A minibinder against the plant TRM112-like protein At1g22270

The starting design was a helical minibinder of 65 residues, set against the plant multifunctional methyltransferase subunit TRM112-like protein At1g22270.

Target sequence: MRLLTHNMLSSTIKGVSNGFPLTIEAAKVVEKQVDMNSDFLKNIFSKIEWKPFVEAAKTLGFSELPEEDVQPSLLDSHEFLTKFHHALLEIHLEEGALVCPETGRKFPVNKGIPNMLLLEDEV

Starting binder: QSIEEEYREELEKGLGGQFPELVEDLAKILAQPHPYVKKSPNARKLIERVFNKLPNNEEALKLIQ

Backbone model:
């Protein structure tokens, strides 16, 4: 599971009002090369919940992102775009869990795929 | 055609081909443990959450109805 995907996921359990961000329990992290697309990165930047993204990246072993509210002027930095690209698309949670922040319900991650299916009484 | 490929095609249509890595991950998530249940309420809520984070993709919102 890539961090772009993590930034889009939430807990949809019945009665949960604040199921984002999902907490990460990391057991195995892998890196996979993806060709960098600067136009994509500039377009997606405004759609990223930045603070959850940085915290997720740190949990997966990448702490080179700015931790404070970032300004769009950072998109003029090739160094920033390279780090943003790497964290967003190249770092994968391979084994572990995603945890609902409100209920503590664990969604296991195996082979890079979180099991997000809910039981009948949870929908 | 697999259930994963069916979700991939729907997601690509709904996202206009703009998010290939996101589509790859979501298609695999949605195909997980119920490969025979194409549009479960659980899968539908997950797709709605993703499309509501992206700017005003009316075509994507139609696919989750």
């Amino acid at each position: 599971m890539r961090l772009l995907t993590h930034n889009m996921l939430s807990s949809t359990i019945k009665g949960v009002s604040n199921g984002f961000p999902l907490t990460i329990e990391a057991a195995k992290v892998v890196e996979k090369q993806v060709d960098m697309n600067s136009d994509f990165l500039k377009n997606i930047f405004s759609k990223i919940e930045w603070k959850p993204f940085v915290e997720a990246a740190k949990t997966l072993g990448f702490s080179e992102l700015p931790e404070e509210d970032v300004q769009p002027s950072l998109l003029d930095s090739h160094e920033f775009l390279t780090k943003f690209h790497h964290a967003l698309l190249e770092i994968h949670l391979e084994e572990g869990a995603l945890v609902c922040p409100e209920t503590g319900r664990k969604f296991p991650v195996n082979k890079g795929i979180p099991n997000m299916l809910l039981l009948e009484d949870e929908v | 055609q697999s259930i994963e490929e069916e979700y991939r095609e729907e997601l690509e249509k709904g996202l206009g081909g703009q998010f290939p890595e996101l589509v790859e991950d979501l298609a695999k998530i949605l195909a997980q443990p119920h490969p025979y249940v194409k549009k479960s309420p659980n899968a539908r809520k997950l797709i709605e959450r993703v499309f509501n984070k992206l700017p005003n993709n009316e075509e994507a919102l139609k696919l989750i109805q």

All structures and binding outcomes here were computed, and none was checked by experiment.

The binder lay against the target mainly through helices 2 and 3. On helix 2, E24 and D25 formed salt bridges with target R2, while I29 rested on target L9, P114 and M116. Binder L22, V50, K53 and L54 gathered around target M8. From the loop before helix 2, binder F19 reached target F40 and I44. Each variant was made from the baseline, meaning the best design so far, and compared with it. All mutations were in the binder.

1. Q32E+R49V+K53Y was predicted to bind far worse. In the baseline, Q32 lay against target I113, R49 hydrogen-bonded to target S10, and K53 bonded to the backbone of target N7 and paired with target E49. The variant could not be placed reliably. Losing those polar links from helix 3 may have mattered, but no single mutation could be blamed.

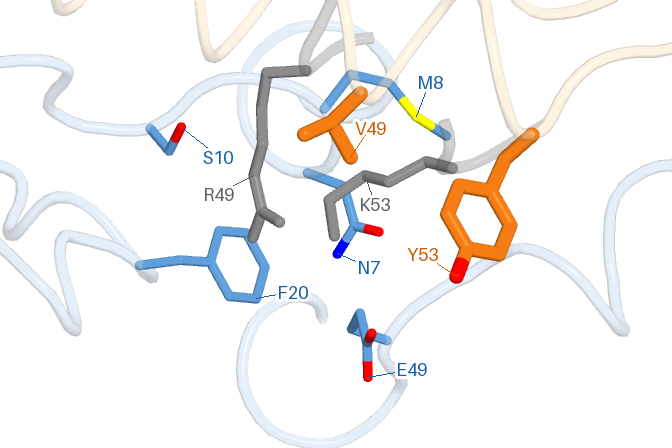
K53Y and R49V laid onto the earlier pose near target N7, M8, S10 and E49, with old side chains gray, new ones orange and target residues blue. Dashes in these pictures mark polar contacts in a single prediction; the discussion ignores those that don't recur across predictions.

2. N42D was probably a poorer predicted binder. This helix 3 residue stayed against target L118 but lost its hydrogen bond to the backbone of target M116. Aspartate has the shape of asparagine without its donor group, which could explain the difference.

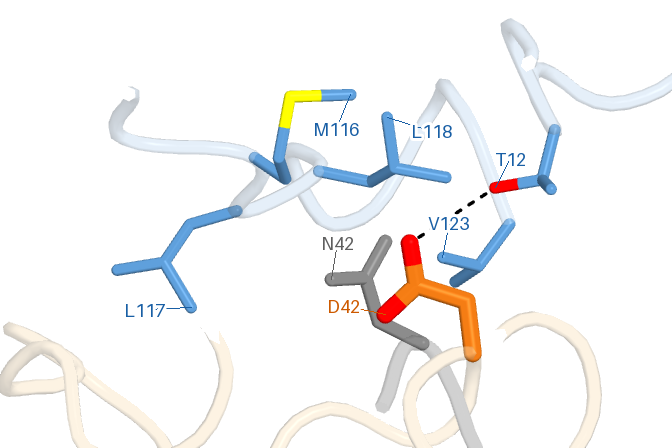
N42D beside target T12, M116, L117, L118 and V123.

3. V50F was expected to hurt. On helix 3, valine had touched only target M8, whereas the ring also reached target T5 and L9. Binder Q32 gained a bond to the target backbone, but binder L22 lost target T5, I29 lost target L9, and D25 lost its bond to the backbone of target R2. The ring seemed to take its space at the expense of helix 2.

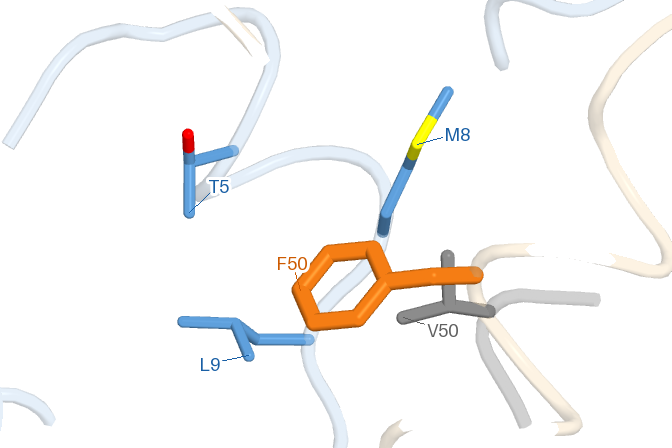
V50F with target T5, M8 and L9.

4. For D25W, the predicted effect was negative. The aspartate had tied helix 2 to target R2 and T5 through charge and hydrogen bonding. Tryptophan lay on target L9, P114 and M116 instead, and the binder shifted. The new hydrophobic contact apparently did not repay the lost polar ones.

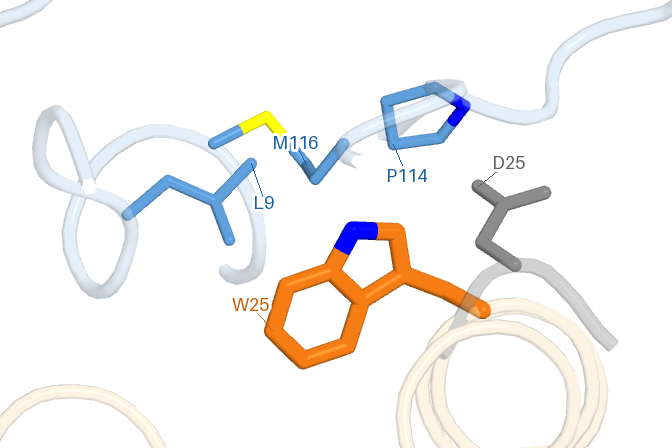
D25W near target L9, P114 and M116, with the old binder laid onto the new pose.

5. L15F+V23A+V50M was predicted to bind far better and became the baseline. F15 brought helix 1 onto target F40, where leucine had made no lasting contact. M50 kept the contact with target M8, and position 23 stayed off the target. As the binder resettled, its F19 gained target V34 and L89, its Q18 bonded to target N37, and its E21 gave up some contacts. The aromatic pairing at target F40 was a plausible contributor, though none of these mutations was tested alone.

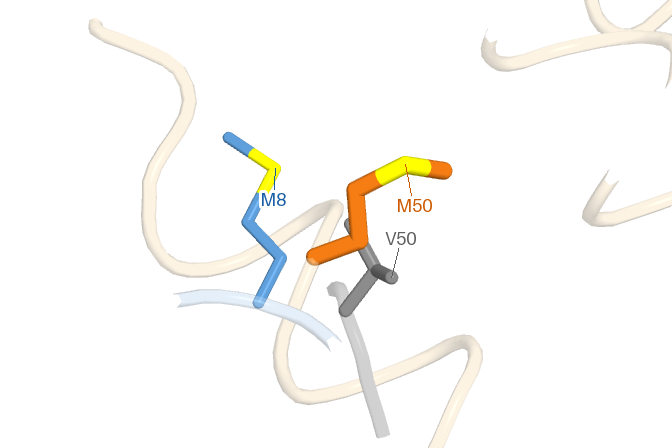
V50M next to target M8.

6. L22D+K28V+L46M was a much poorer predicted binder. On helix 2, D22 turned a packing contact with target R2 into a salt bridge, and V28 lost a glancing contact with target I113. On helix 3, M46 no longer sat on target L9, S10 and T12, and R49 lost its bonds to the backbone of target N7 and M8. The loosening of helix 3 may have outweighed the new charge pair.

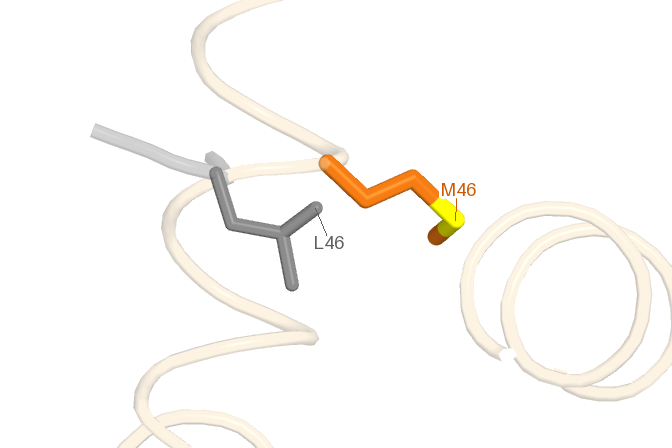
L46M with the old binder laid onto the new pose and no target residue near enough to draw.

7. L46A was predicted to bind worse. Leucine had packed against the target loop at L9, S10 and T12, while alanine only grazed target M8, S10 and T12. A methyl group was presumably too short to fill that space.

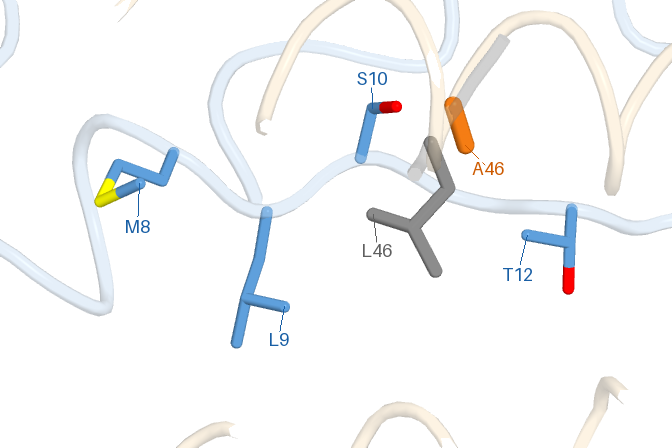
L46A alongside target M8, L9, S10 and T12.

8. The predicted effect of M50W was strongly negative. Tryptophan kept target M8 and added target L4, but neighbouring binder R49 lost its bond to the backbone of target M8. Together with V50F, this suggested that the site accommodated an aliphatic chain more easily than a bulky, rigid ring.

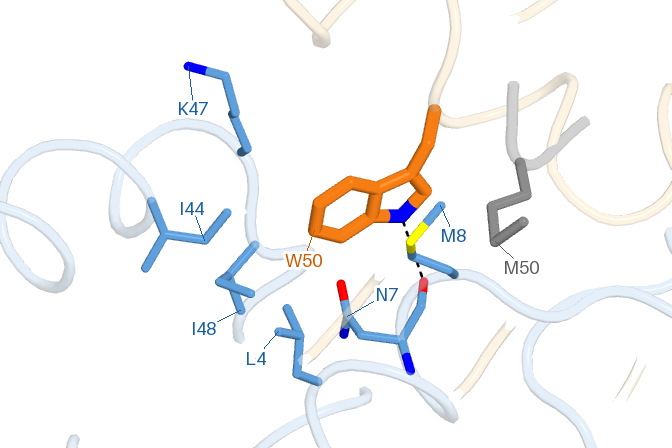
M50W among target L4, N7, M8, I44 and K47, with the old binder laid onto the new pose.

9. A43T was expected to hurt badly. The alanine, on helix 3, had just brushed target T12, and threonine made no stable contact. The binder moved, separating its F15 from target F40, its Q18 from target N37 and its F19 from target V34. The local contacts did not explain so large a change.

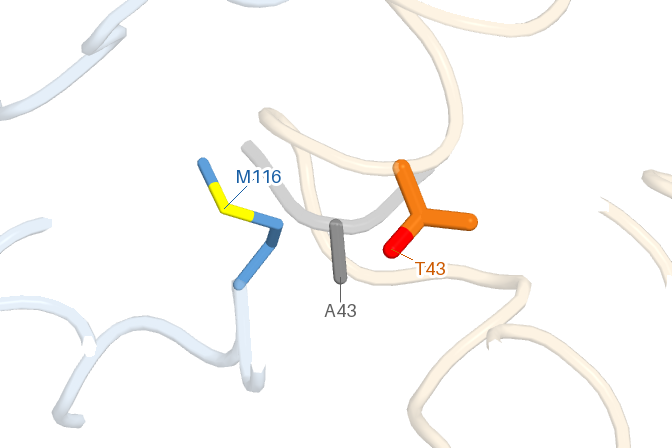
A43T and target M116, with the old binder superposed on the new pose.

10. N42F made a far poorer predicted binder. In this baseline the asparagine rested on target T12 and hydrogen-bonded to the backbone of target I13 and V16. With phenylalanine, no dependable pose emerged. A phenyl ring cannot make those bonds, so the likely cost was a loop backbone left without its polar partner.

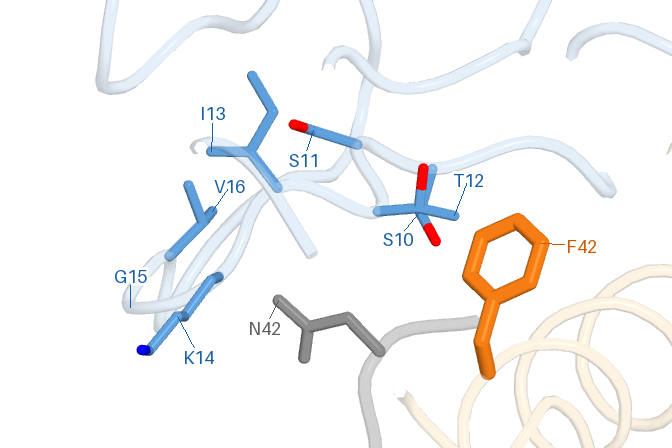
N42F laid onto the earlier pose beside the target loop from S10 to V16.

11. F15Y+Q18F+R49L had a large negative predicted effect. Beforehand, F15 had met target F40, Q18 had bonded to target N37, and R49 had held the backbone of target N7 and M8 while pairing with target E49. The hydrophobic replacements at 18 and 49 could not supply such bonds, but the variant's placement was too uncertain to show what had given way.

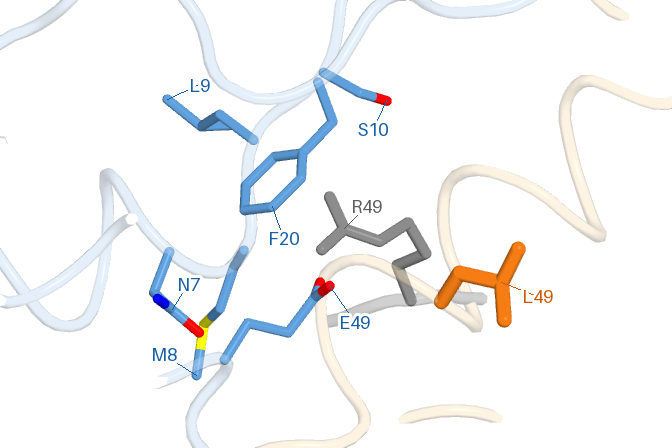
R49L laid onto the earlier pose near target N7, M8, F20 and E49.

12. L46A+R49I+K53F was predicted to bind much worse. The mutations shortened the leucine on target L9 and T12, removed the polar head of binder R49, and replaced a lysine that bonded to target N7 and the backbone of target K47. No convincing complex resulted. L46A had already been unfavorable alone, and stripping polar groups from the same helix probably added to the damage.

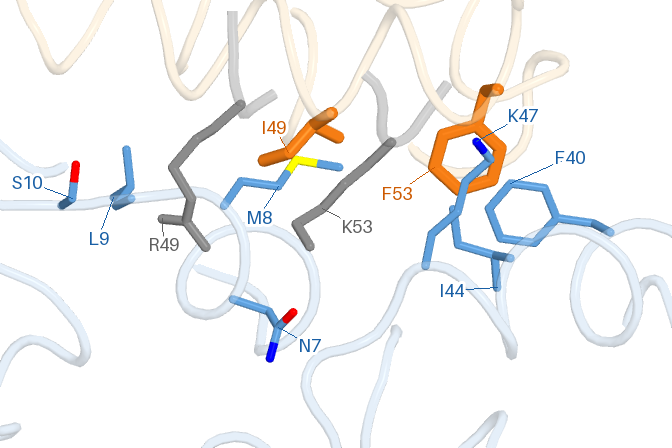
R49I and K53F laid onto the earlier pose near target N7, M8, S10 and K47.

13. E21D+L22I+I29S was expected to hurt greatly. These helix 2 positions had provided a salt bridge from E21 to target R2, packing of L22 on that same arginine, and packing of I29 on target P114. The variant found no well-defined position. Serine would cover a proline ring poorly, although its effect could not be separated from the two conservative changes.

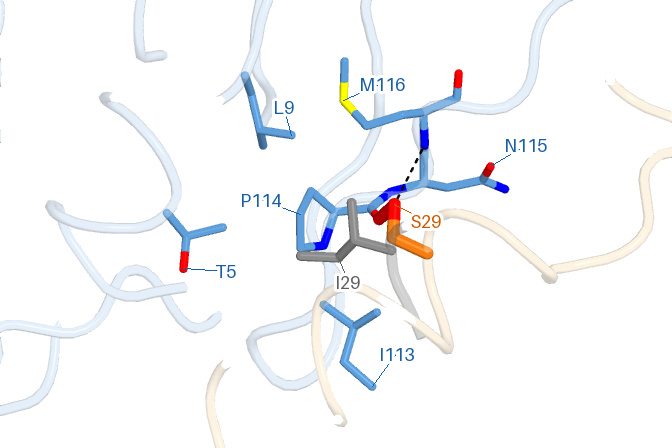
I29S with target T5, L9, I113, P114 and M116.

14. With F19L+L26M+K53R, the predicted effect was sharply negative. L19 kept target F40 but exchanged target V34 and L89 for I44, and residue 26 on helix 2 moved from target T5 and M8 to L9. R53 preserved most of the lysine's contacts. The binder shifted and its F15 left target F40, so the trouble may have lain around that hydrophobic patch.

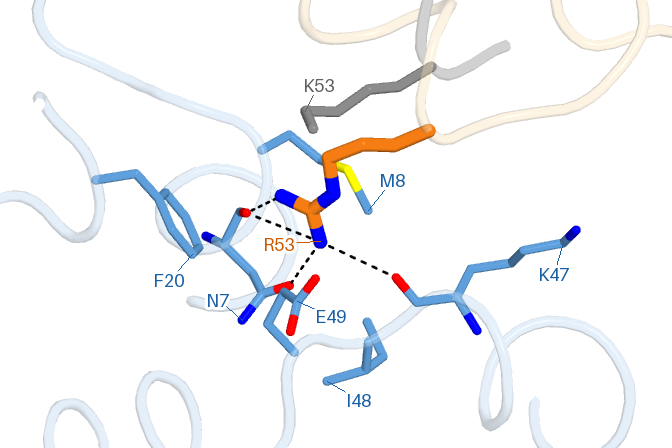
K53R near target N7, M8, K47 and E49, with the old binder laid onto the new pose.

15. F19W was predicted to bind far worse. The larger ring lay on target F40, I44 and K47, abandoning target V34 and L89. Helix 2 gained some polar contacts in the altered pose, but binder F15 again lost target F40. The indole apparently did not fit the arrangement in which binder F15 and F19 shared that residue.

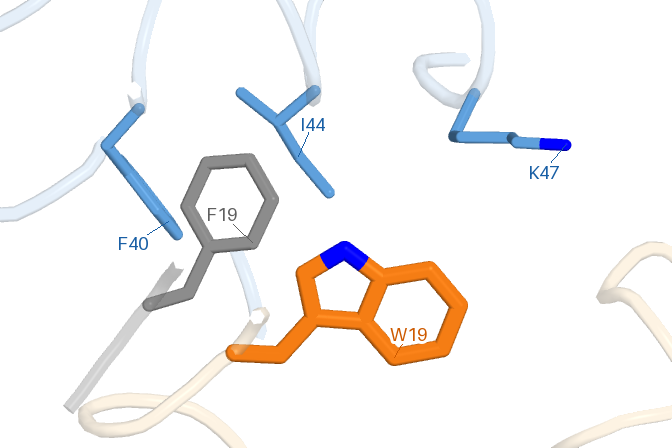
F19W against target F40, I44 and K47, with the old binder superposed on the new pose.

16. F19Y+L26A+N52H was a much poorer predicted binder. Tyrosine, like leucine and tryptophan, sat on target F40 and I44, away from target V34 and L89. A26 no longer reached target T5 and M8, and H52 on helix 3 lost a backbone-mediated bond with target K47. Any of these losses could have contributed.

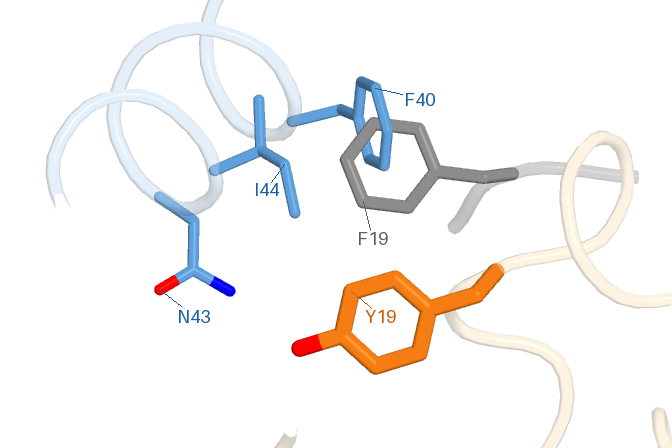
F19Y beside target F40, N43 and I44, with the old binder laid onto the new pose.

17. S40N was expected to help, and it was carried forward. In the loop before helix 3, serine had only skimmed target T12, whereas asparagine hydrogen-bonded to its backbone. Binder Q32 also gained contact with target M116 and a bond to the backbone of target L117. The longer amide probably spanned a gap that the hydroxyl could not.

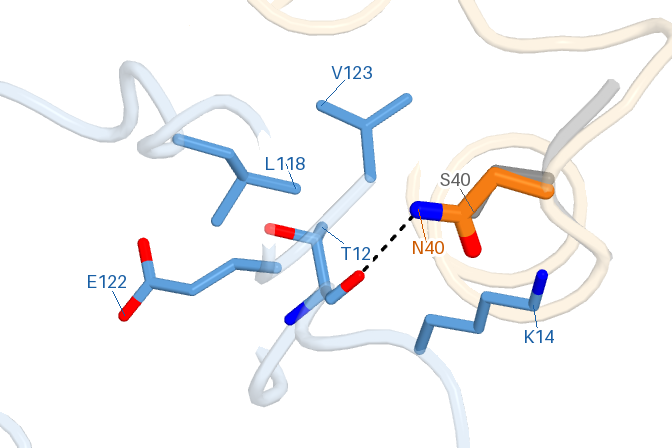
S40N with target T12, K14, L118, E122 and V123.

18. The predicted effect of P33V was positive, and it joined the baseline. Valine made only faint contact itself, adding target M116 to T12. Nearby, binder I29 gained target L9, and binder Y36 packed against target L117 and bonded to the backbone of target L118. Binder Q32 lost some packing, and Q18 lost its bond to target N37. Removing a proline from helix 2 may have let its neighbours settle more favorably.

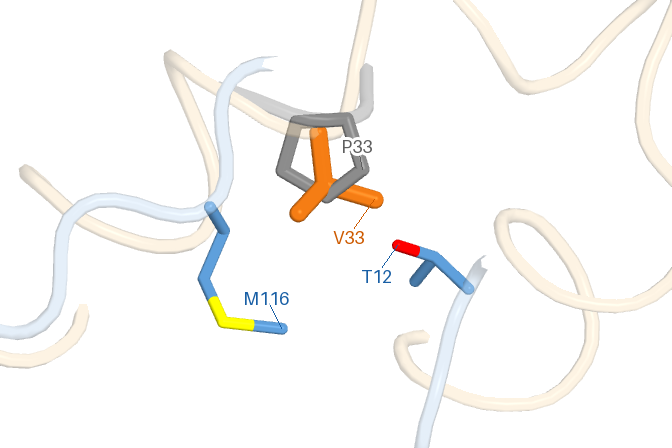
P33V near target T12 and M116.

19. L22T+Q32V+N42Y was predicted to bind far worse. L22 had lain against target R2, Q32 had bonded to the backbone of target M116 and touched target L117, and N42 had held the backbone of target I13 and V16. The variant had no trustworthy pose. This echoed N42F, though the other mutations may have shared responsibility.

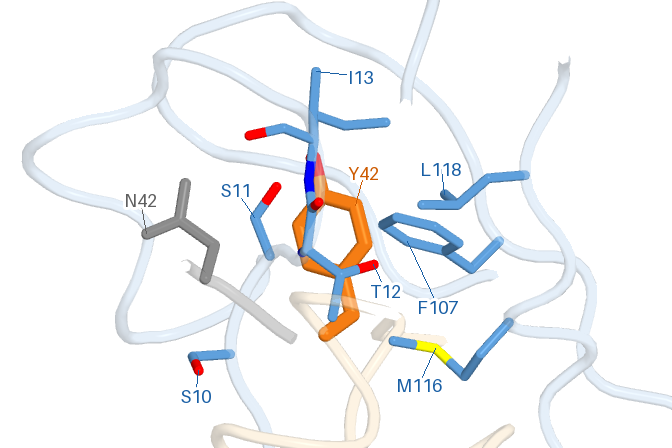
N42Y laid onto the earlier pose near target S10, T12, I13, M116 and L118.

The best design carried L15F+V23A+P33V+S40N+V50M. It was a far better predicted binder than the start, and its interface was modelled with confidence.

Final binder: QSIEEEYREELEKGFGGQFPELAEDLAKILAQVHPYVKKNPNARKLIERMFNKLPNNEEALKLIQ

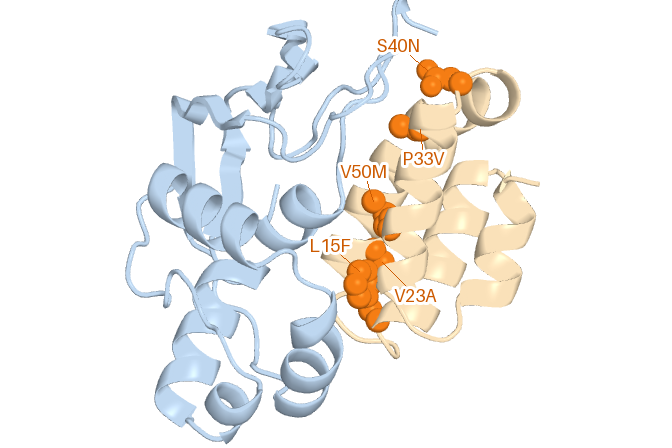
The whole final complex, with the target pale blue, the binder pale orange and side chains that differ from the start as orange spheres.

The predictions favored hydrophobic side chains of well-matched size across this target. At one end, binder F15 and F19 shared target F40, with F19 also reaching target V34 and L89, an arrangement that no replacement at 19 preserved. In the middle, binder M50, K53 and L54 surrounded target M8, L26 covered target T5, and I29 and L46 met target L9. Aliphatic residues suited this region, along with a lysine at 53 that could both pack and bond to the backbone of target K47. F15 and M50 arrived together with A23, so their separate worth remained unknown.

Along the target's loops, the predictions favored amides able to bond to exposed backbone: binder N40 with target T12, N42 with target I13 and V16, and Q32 with target M116. Valine was preferred to proline at binder position 33, perhaps because it helped Y36 lie along target L117, L118 and V123.

The changes to avoid, on these predictions, were aromatic rings at binder positions 42 and 50, tryptophan at 19 or 25, alanine at 46, threonine at 43 and probably aspartate at 42. Hydrophobic replacements of binder R49 and K53 also fared badly, though only combinations were tried and R49 was not among the final contacts. A larger side chain that touched more of the target was generally not favored when it cost its neighbours their contacts.